# Side-chain swaps in a nanobody against a Sel1 repeat family protein

The site on this Sel1 repeat family protein, from a Gammaproteobacteria bacterium, posed a mixed chemical problem. Its helices and loops set leucine, isoleucine and proline beside charged side chains, most of them acidic, so a binder had to cover nonpolar surface while accommodating groups that are costly to strip of water. All structures and binding effects described here were predicted by computation, and none was measured in an experiment.

Target sequence: MSAVAAPEQQVTVDLAGLQRNAQAGDRMAQYNLGVLCETGRHGVPMDKAEAVRWYRKSAEQGYENAQYNLGVLYLRGEGVEENREAALHWLGLAADQLNPAAISALEKLGVQKPDPDGE

Starting nanobody sequence: QVQLQESGGGLVQAGGSLRLSCAASGRTSSIVFMGWFRQAPGTEREFVAAINWSDGRTYYADSVKGRFTISIDKAKNTVYLQMNSLKPEDTAVYYCAAYVRKSPTEYRFYWGQGTQVTVSS

Predicted complex (target, then binder):
């Protein structure tokens, strides 16, 4: 099944359904609602703190895209106070699941780390 | 504490195939995943493919999906990259990487020395 992922396309969002599923614990719905809160699209006011709350619920259920987004928000201090340790935690969990954006982010952040124990 | 030794690079015509190998030694029990990155002159190193060490799940960059296959032989602590339908754009130094996570906030990438892959038209 082919997916159409372009955010600029005309896509009708069943916001009430999405909210209902997110409240019921559906981790993909929680992630999607987080994205809408972060971007302020489809009639959802932009609210990055609310995005963080939805992403966290999704991330705690192991949804790797939410783990990545939450990690980035912690790195930037968007919707939540900047916290590098929290960012590394969530990015690490996403990378453990082979999320490619998280892998790339950790690789780039690793350039800044002190040398660990050697031989 | 993880050492990586790559092999299998070389020169190949467009449309051809190569198989890269990367043997891991040292403290391999803490490896979460292994994979391949590549770097062409004047560019940033980019992700190619990865395989989870414990369960064998794989992930591929979009540019190589359907052409490259990553696999693992746990008995030999070796990861392979089968590269088919090669294009001149695949020309790069290919680096084997091992990702080790020591704690929730402490991680490390270990790198091989790189092996040149050159695809001629």
């Amino acid at each position: 099944m082919s997916a159409v992922a372009a955010p600029e396309q005309q896509v009708t969002v069943d916001l009430a359904g999405l909210q209902r599923n997110a409240q019921a614990g559906d981790r993909m719905a929680q992630y999607n609602l987080g994205v809408l809160c972060e971007t302020g699209r489809h009639g959802v006011p932009m609210d990055k703190a609310e995005a963080v709350r939805w992403y966290r619920k999704s991330a705690e259920q192991g949804y790797e895209n939410a783990q990545y987004n939450l990690g980035v928000l912690y790195l930037r201090g968007e919707g939540v106070e900047e916290n590098r340790e929290a960012a590394l935690h969530w990015l690490g969990l996403a990378a453990d699941q082979l999320n490619p954006a998280a892998i790339s982010a950790l690789e780039k952040l690793g350039v800044q780390k002190p040398d660990p124990d050697g031989e | 504490q993880v050492q990586l030794q790559e092999s299998g690079g070389g020169l190949v015509q467009a449309g051809g195939s190569l198989r890269l190998s990367c043997a891991a030694s040292g403290r391999t029990s803490s490896i979460v995943f292994m994979g391949w990155f590549r770097q062409a002159p004047g560019t940033e190193r980019e992700f190619v493919a990865a395989i989870n060490w414990s369960d064998g799940r794989t992930y591929y960059a979009d540019s190589v999906k359907g052409r490259f296959t990553i696999s693992i032989d746990k008995a030999k602590n070796t990861v392979y990259l089968q590269m088919n339908s090669l294009k001149p754009e695949d020309t790069a130094v290919y680096y084997c990487a091992a990702y080790v996570r020591k704690s929730p906030t402490e991680y490390r990438f270990y790198w091989g020395q790189g092996t040149q892959v050159t695809v001629s038209s």

Residues were numbered sequentially along each chain, without an antibody numbering scheme. In the starting model, the binder met the target with its three variable loops (CDR1, CDR2 and CDR3) and part of its framework.

## 1. F33->L, N52->Y, Y59->L and Y99->R

After F33->L in CDR1, N52->Y and Y59->L in CDR2, and Y99->R in CDR3, the binder showed a loss in predicted affinity relative to the starting design. Binder F33 had rested on target L98 and I103, Y59 on target L98 and P100, and Y99 on target L106, while N52 had only grazed the surface. The variant could not be placed reliably. Taking aromatic rings off nonpolar surface was a plausible cause, but no single swap could be blamed, and none was kept.

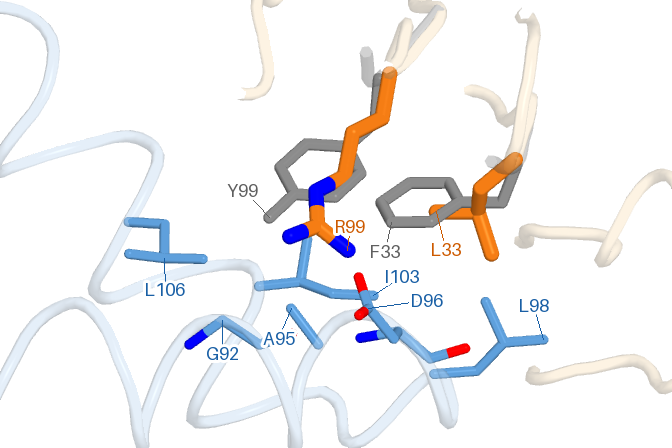
Y99->R and F33->L laid onto the earlier pose, with old side chains in gray, new ones in orange and target residues, including L98, I103 and L106, in blue. In every panel, a dashed line is a polar contact in that particular model; the text goes by what most predictions agree on, which may be fewer bonds.

## 2. F109->Y

F109->Y in CDR3, when compared with the starting design, produced looser predicted binding. The phenylalanine had lain against target I103, L106 and E107. Tyrosine added only a hydroxyl, but the variant's position was too uncertain to show why it fared worse in this sequence. The starting design stayed in place.

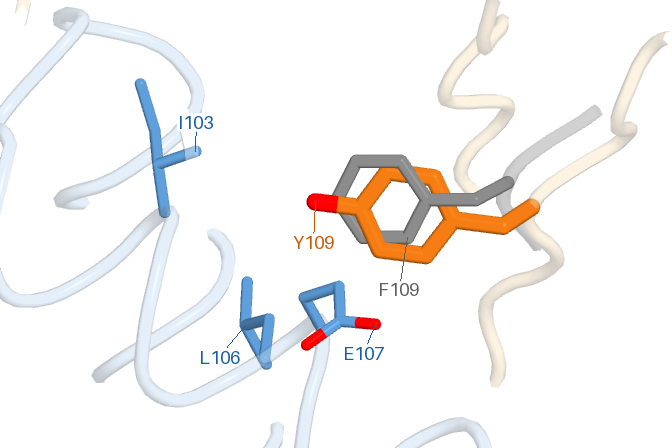
F109->Y beside target I103, L106 and E107.

## 3. R57->K

Modeling suggested that, upon R57->K in CDR2, the binder retained about the same affinity for the target. Arginine had brushed target D96, Q97 and L98, and lysine brushed only L98, consistent with a mild exchange of positive side chains at the rim. Binder K102 gained a salt bridge to target D115, and binder Y107 reached target V111, without evident benefit. The swap was not adopted.

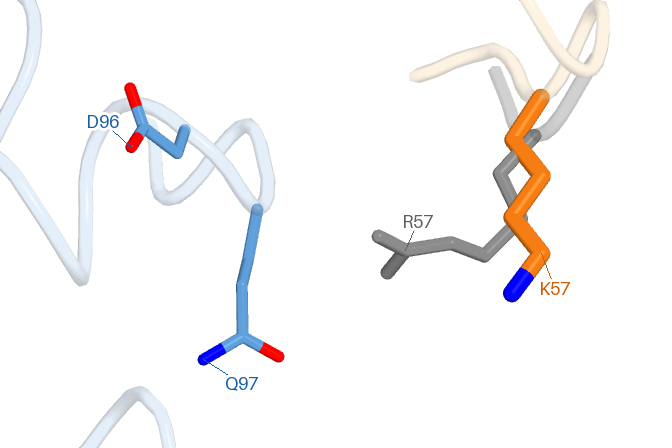
R57->K near target D96 and Q97.

## 4. E106->S

E106->S in CDR3 made predicted binding stronger than in the starting design. The glutamate had made only glancing contact with target K113, and serine had no persistent partner, so direct contacts did not explain the gain. Removing a negative charge may have eased repulsion from the largely acidic site. This variant became the best design so far.

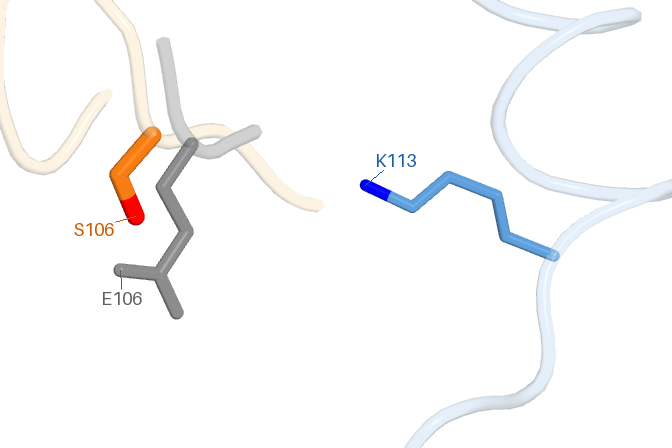
E106->S near target K113.

## 5. Y107->F

In modeled binding, the CDR3 variant Y107->F was impaired relative to the best design so far. Tyrosine had leaned on target L106 and hydrogen-bonded to the backbone of target L106 and G110. Phenylalanine lost those bonds while settling against target L88, L106, L109 and G110. Broader nonpolar contact apparently did not repay the missing hydroxyl, and tyrosine was retained.

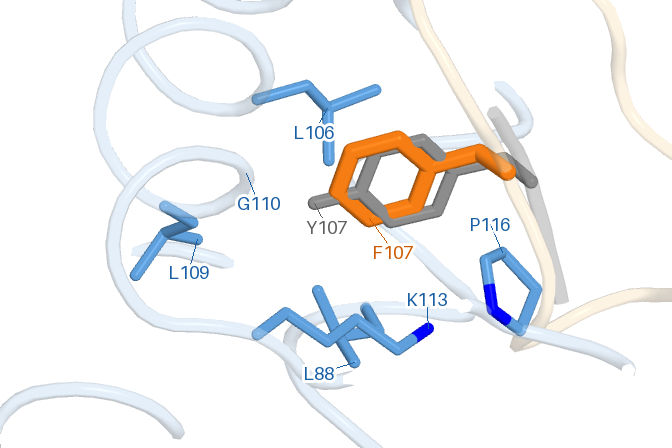
Y107->F among target L88, L106, L109 and G110.

## 6. R57->G, P104->L, R108->K and F109->L

After R57->G in CDR2 and P104->L, R108->K and F109->L in CDR3, the binder showed a large loss in predicted affinity. In the best design so far, R57 had hydrogen-bonded to the backbone of target Q97, P104 had skimmed target L88 and H89, R108 had formed a salt bridge with target D115, and F109 had covered target L106 and E107. No dependable arrangement emerged for the variant. Loss of the ring or altered loop shapes could have contributed, but the effects were inseparable and the set was dropped.

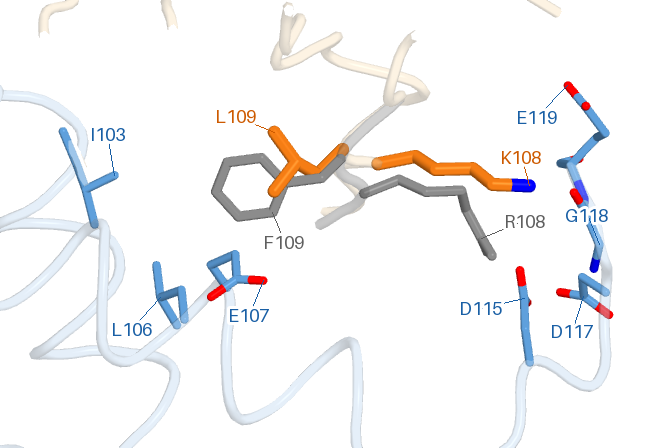
R108->K and F109->L laid onto the earlier pose, near target I103, L106, E107 and D115.

## 7. T58->A, R101->Q, Y107->V and Y110->F

T58->A in CDR2 with R101->Q, Y107->V and Y110->F in CDR3, when compared with the best design so far, produced far looser predicted binding. Binder R101 had made a salt bridge with target D96 and a hydrogen bond to the backbone of target G92, whereas binder T58 and Y110 had been marginal. The variant's placement was unresolved, but glutamine lacked the charge for that bridge, and valine lacked the hydroxyl implicated in round 5. Either could have mattered, and none of the swaps was carried forward.

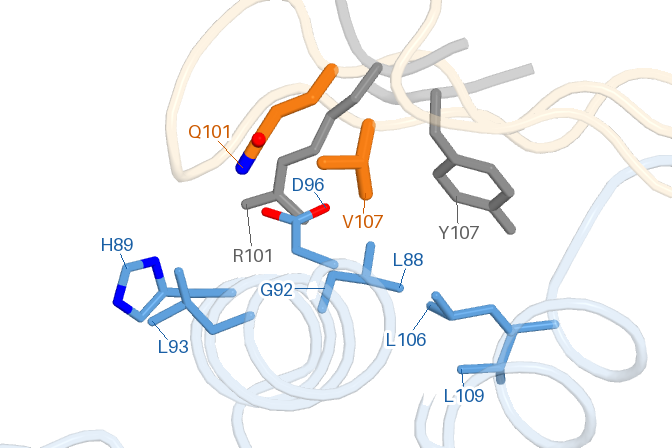
R101->Q and Y107->V with target L88, G92, D96 and L106.

## 8. Y59->F

Modeling suggested that, upon Y59->F in CDR2, the binder roughly matched the affinity of the best design so far. Both rings sat on target L98 and P100, suggesting that this hydroxyl contributed little. Elsewhere, binder R57 gained a hydrogen bond to the backbone of target D96, binder Y107 met target L88, and binder R101 lost its bond to target G92. The swap was not kept.

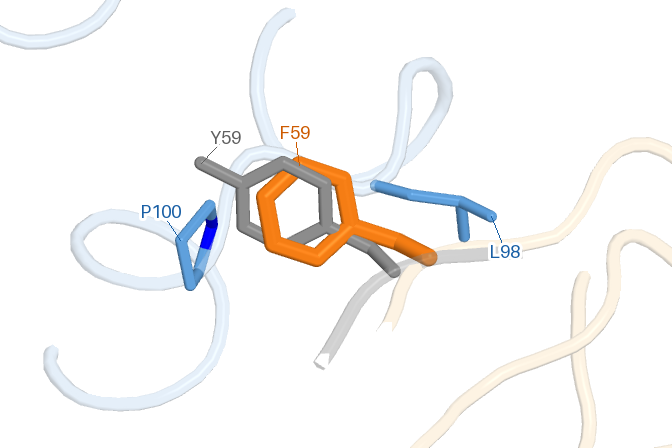
Y59->F beside target L98 and P100.

## 9. I51->P, Y99->I, R101->T and F109->M

I51->P in CDR2 with Y99->I, R101->T and F109->M in CDR3 made predicted binding much weaker. Binder I51 had scarcely reached target L98, but proline can distort a backbone. The other swaps removed the rings lying on target L106 and the charge paired with target D96. With no trustworthy model of the complex, these remained only possible causes, and the best design so far stood.

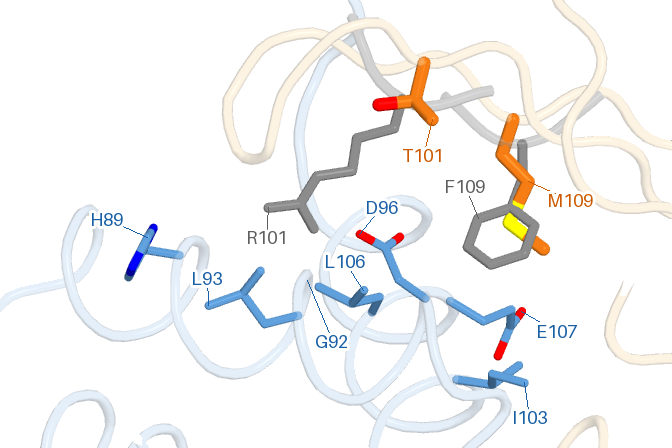
R101->T and F109->M laid onto the earlier pose, near target G92, D96, L106 and E107.

## 10. Y59->R

In modeled binding, the CDR2 variant Y59->R was greatly improved over the best design so far. Arginine preserved the tyrosine's contact with target L98 and P100 while adding a salt bridge to target E64 and a hydrogen bond to the backbone of target Q97. Its aliphatic stem probably stood in for the ring while its charged tip reached new partners. Binder A50 also met target L98, although binder R101 lost its hydrogen bond to target G92 and its close packing against target D96. The swap was carried forward alongside E106->S.

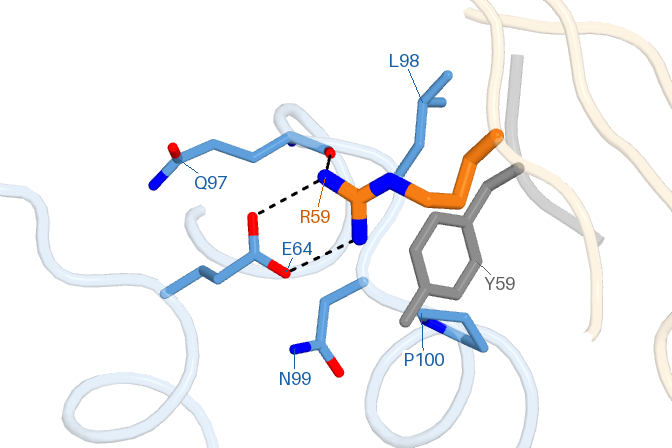
Y59->R with target E64, Q97, L98 and P100.

## 11. F33->L

After F33->L in CDR1, the binder showed a large loss in computed affinity relative to the best design so far. Phenylalanine had spanned target A95, L98 and I103, and leucine no longer reached A95. Binder F47 also parted from target I103, and binder A50 from target L98. The broad, flat ring seemed to support a nonpolar cluster that leucine could not fill, and phenylalanine was retained.

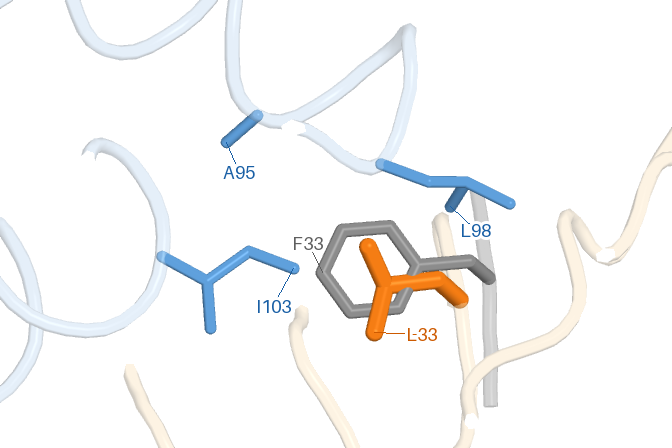
F33->L beside target A95, L98 and I103.

## 12. R57->Q

R57->Q in CDR2, when compared with the best design so far, produced roughly equivalent predicted binding. Arginine had lightly touched target D96, Q97 and L98, and glutamine merely grazed L98. The positive charge appeared dispensable in this setting, and the design was left as it was.

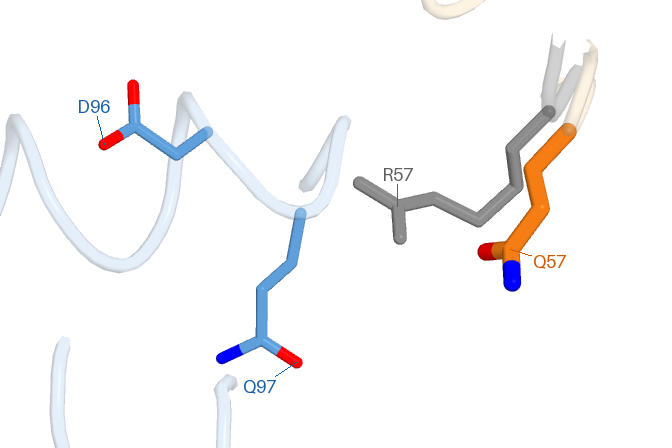
R57->Q near target D96 and Q97.

## 13. F109->Y

Modeling suggested that, upon F109->Y in CDR3, the binder gained affinity over the best design so far. The ring stayed against target L106 and E107, while nonpolar contact with target I103 gave way to a hydrogen bond to its backbone, a likely source of the gain. Binder F37 also met target E107, although binder K102, T105 and R108 lost contacts with target D117, L88 and D115, respectively.

The same swap had lowered predicted affinity in round 2, before E106->S and Y59->R were present. Its value evidently depended on the surrounding sequence, though the contacts did not reveal how. This time it was carried forward.

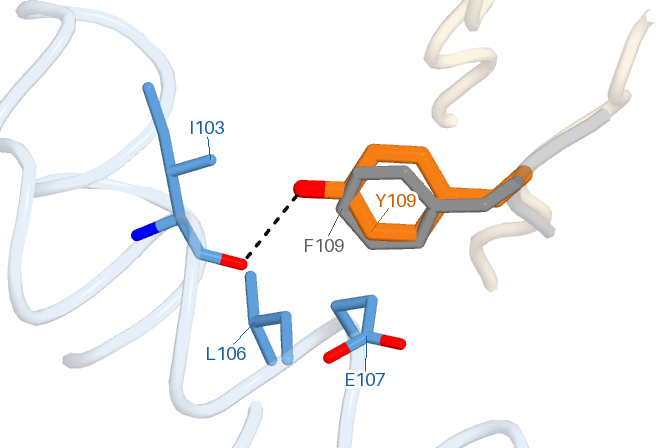
F109->Y with target I103, L106 and E107.

## 14. V32->S, R57->S, Y99->F and Y109->F

V32->S in CDR1, R57->S in CDR2, and Y99->F and Y109->F in CDR3 together made predicted binding weaker. Binder S32 hydrogen-bonded to target D96 where valine had simply rested, and binder F99 added target A95 to its contact with target L106. Binder S57 lost the arginine's bond to the backbone of target D96, while binder N52 gained such a bond. Binder F109 lay against target I103 without bonding to its backbone. Reversal of round 13 was a reasonable suspect, though not isolated here, and the set was discarded.

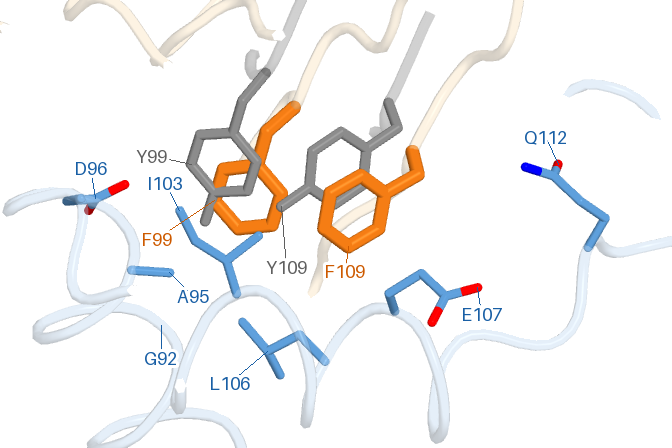
Y109->F and Y99->F near target A95, I103, L106 and E107.

## 15. I31->T, N52->R, R57->K and K102->R

In modeled binding, the variant with I31->T in CDR1, N52->R and R57->K in CDR2, and K102->R in CDR3 was improved over the best design so far. Where asparagine had hardly reached the target, binder R52 hydrogen-bonded to the backbone of target D96, previously the partner of binder R57. Binder K57 bonded instead to the backbone of target Q97, and both new side chains lay along target L98. Elsewhere, binder Y99 replaced F33 against target A95, and binder A50 left target L98. Binder T31 and R102 had no lasting contacts, which pointed toward the CDR2 pair without proving it responsible. All four swaps were kept.

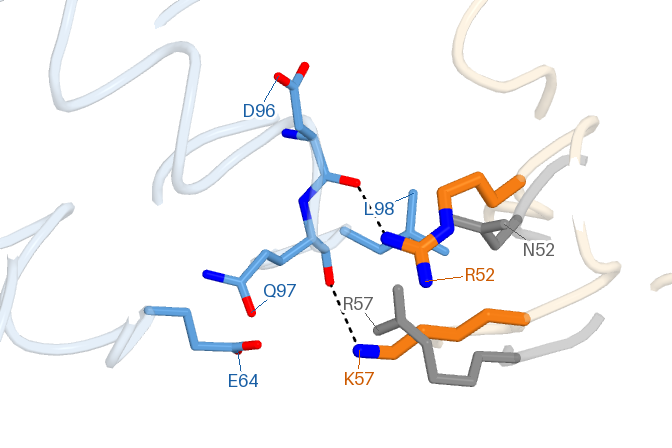
R57->K and N52->R with target E64, D96, Q97 and L98.

## 16. S106->A

After S106->A in CDR3, the binder showed approximate parity in predicted affinity with the best design so far. Neither side chain engaged the target steadily. This fitted the idea that round 4 had benefited from removing glutamate more than from adding a hydroxyl. Serine was retained.

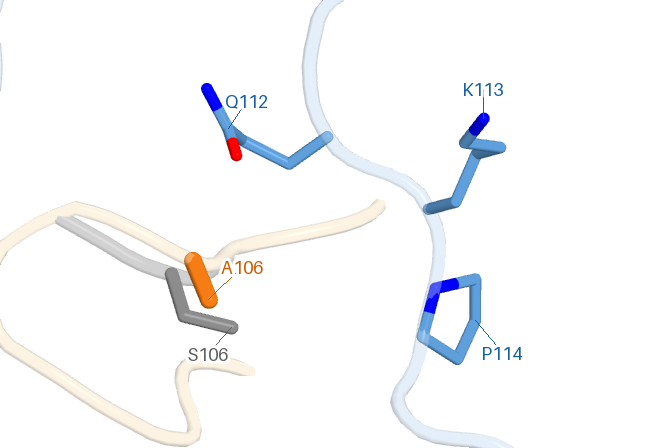
S106->A near target Q112, K113 and P114.

## The resulting design and the target's preferences

The best design overall came from round 15, and its predicted binding was far better than that of the start. It carried I31->T, N52->R, R57->K, Y59->R, K102->R, E106->S and F109->Y, and its interface was modeled with confidence.

Final nanobody sequence: QVQLQESGGGLVQAGGSLRLSCAASGRTSSTVFMGWFRQAPGTEREFVAAIRWSDGKTRYADSVKGRFTISIDKAKNTVYLQMNSLKPEDTAVYYCAAYVRRSPTSYRYYWGQGTQVTVSS

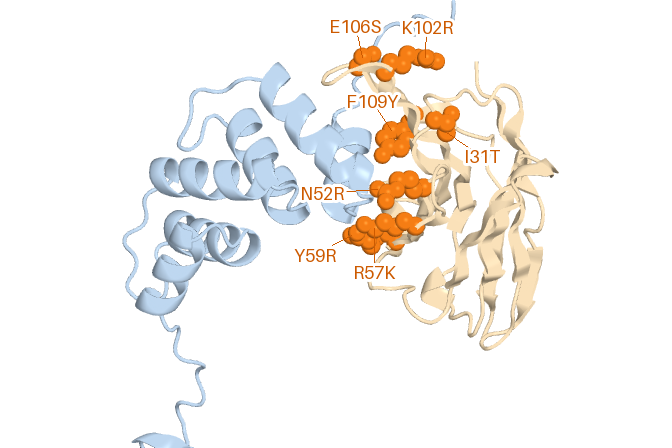
The whole final complex, with the target in pale blue, the binder in pale orange and side chains that differ from the start as orange spheres.

The predictions favored aromatic cover for the target's nonpolar surface, with binder F33 on target L98 and I103, binder F47 on target P100 and I103, and binder Y99, Y107 and Y109 around target L106. Tyrosines able to bond to the target backbone were preferred at binder positions 107 and 109, the latter only in the sequence that already held S106 and R59.

Around this core they favored long, positive side chains. Binder R59, paired with target E64, had the clearest support, while R52 and K57 bonded to the target backbone but were favored only as part of a group. Binder R101 paired with target D96, although it was never changed alone. In the binder framework, R45, F37 and W111 met target E107, and E44 paired with target K108, all untested by swaps.

Binder position 106 was better small and neutral, and position 57 tolerated arginine, lysine or glutamine. The changes to avoid, according to the models, were shrinking binder F33 to leucine, removing the hydroxyl of binder Y107, and replacing several of the interface's aromatic or salt-bridging side chains at once.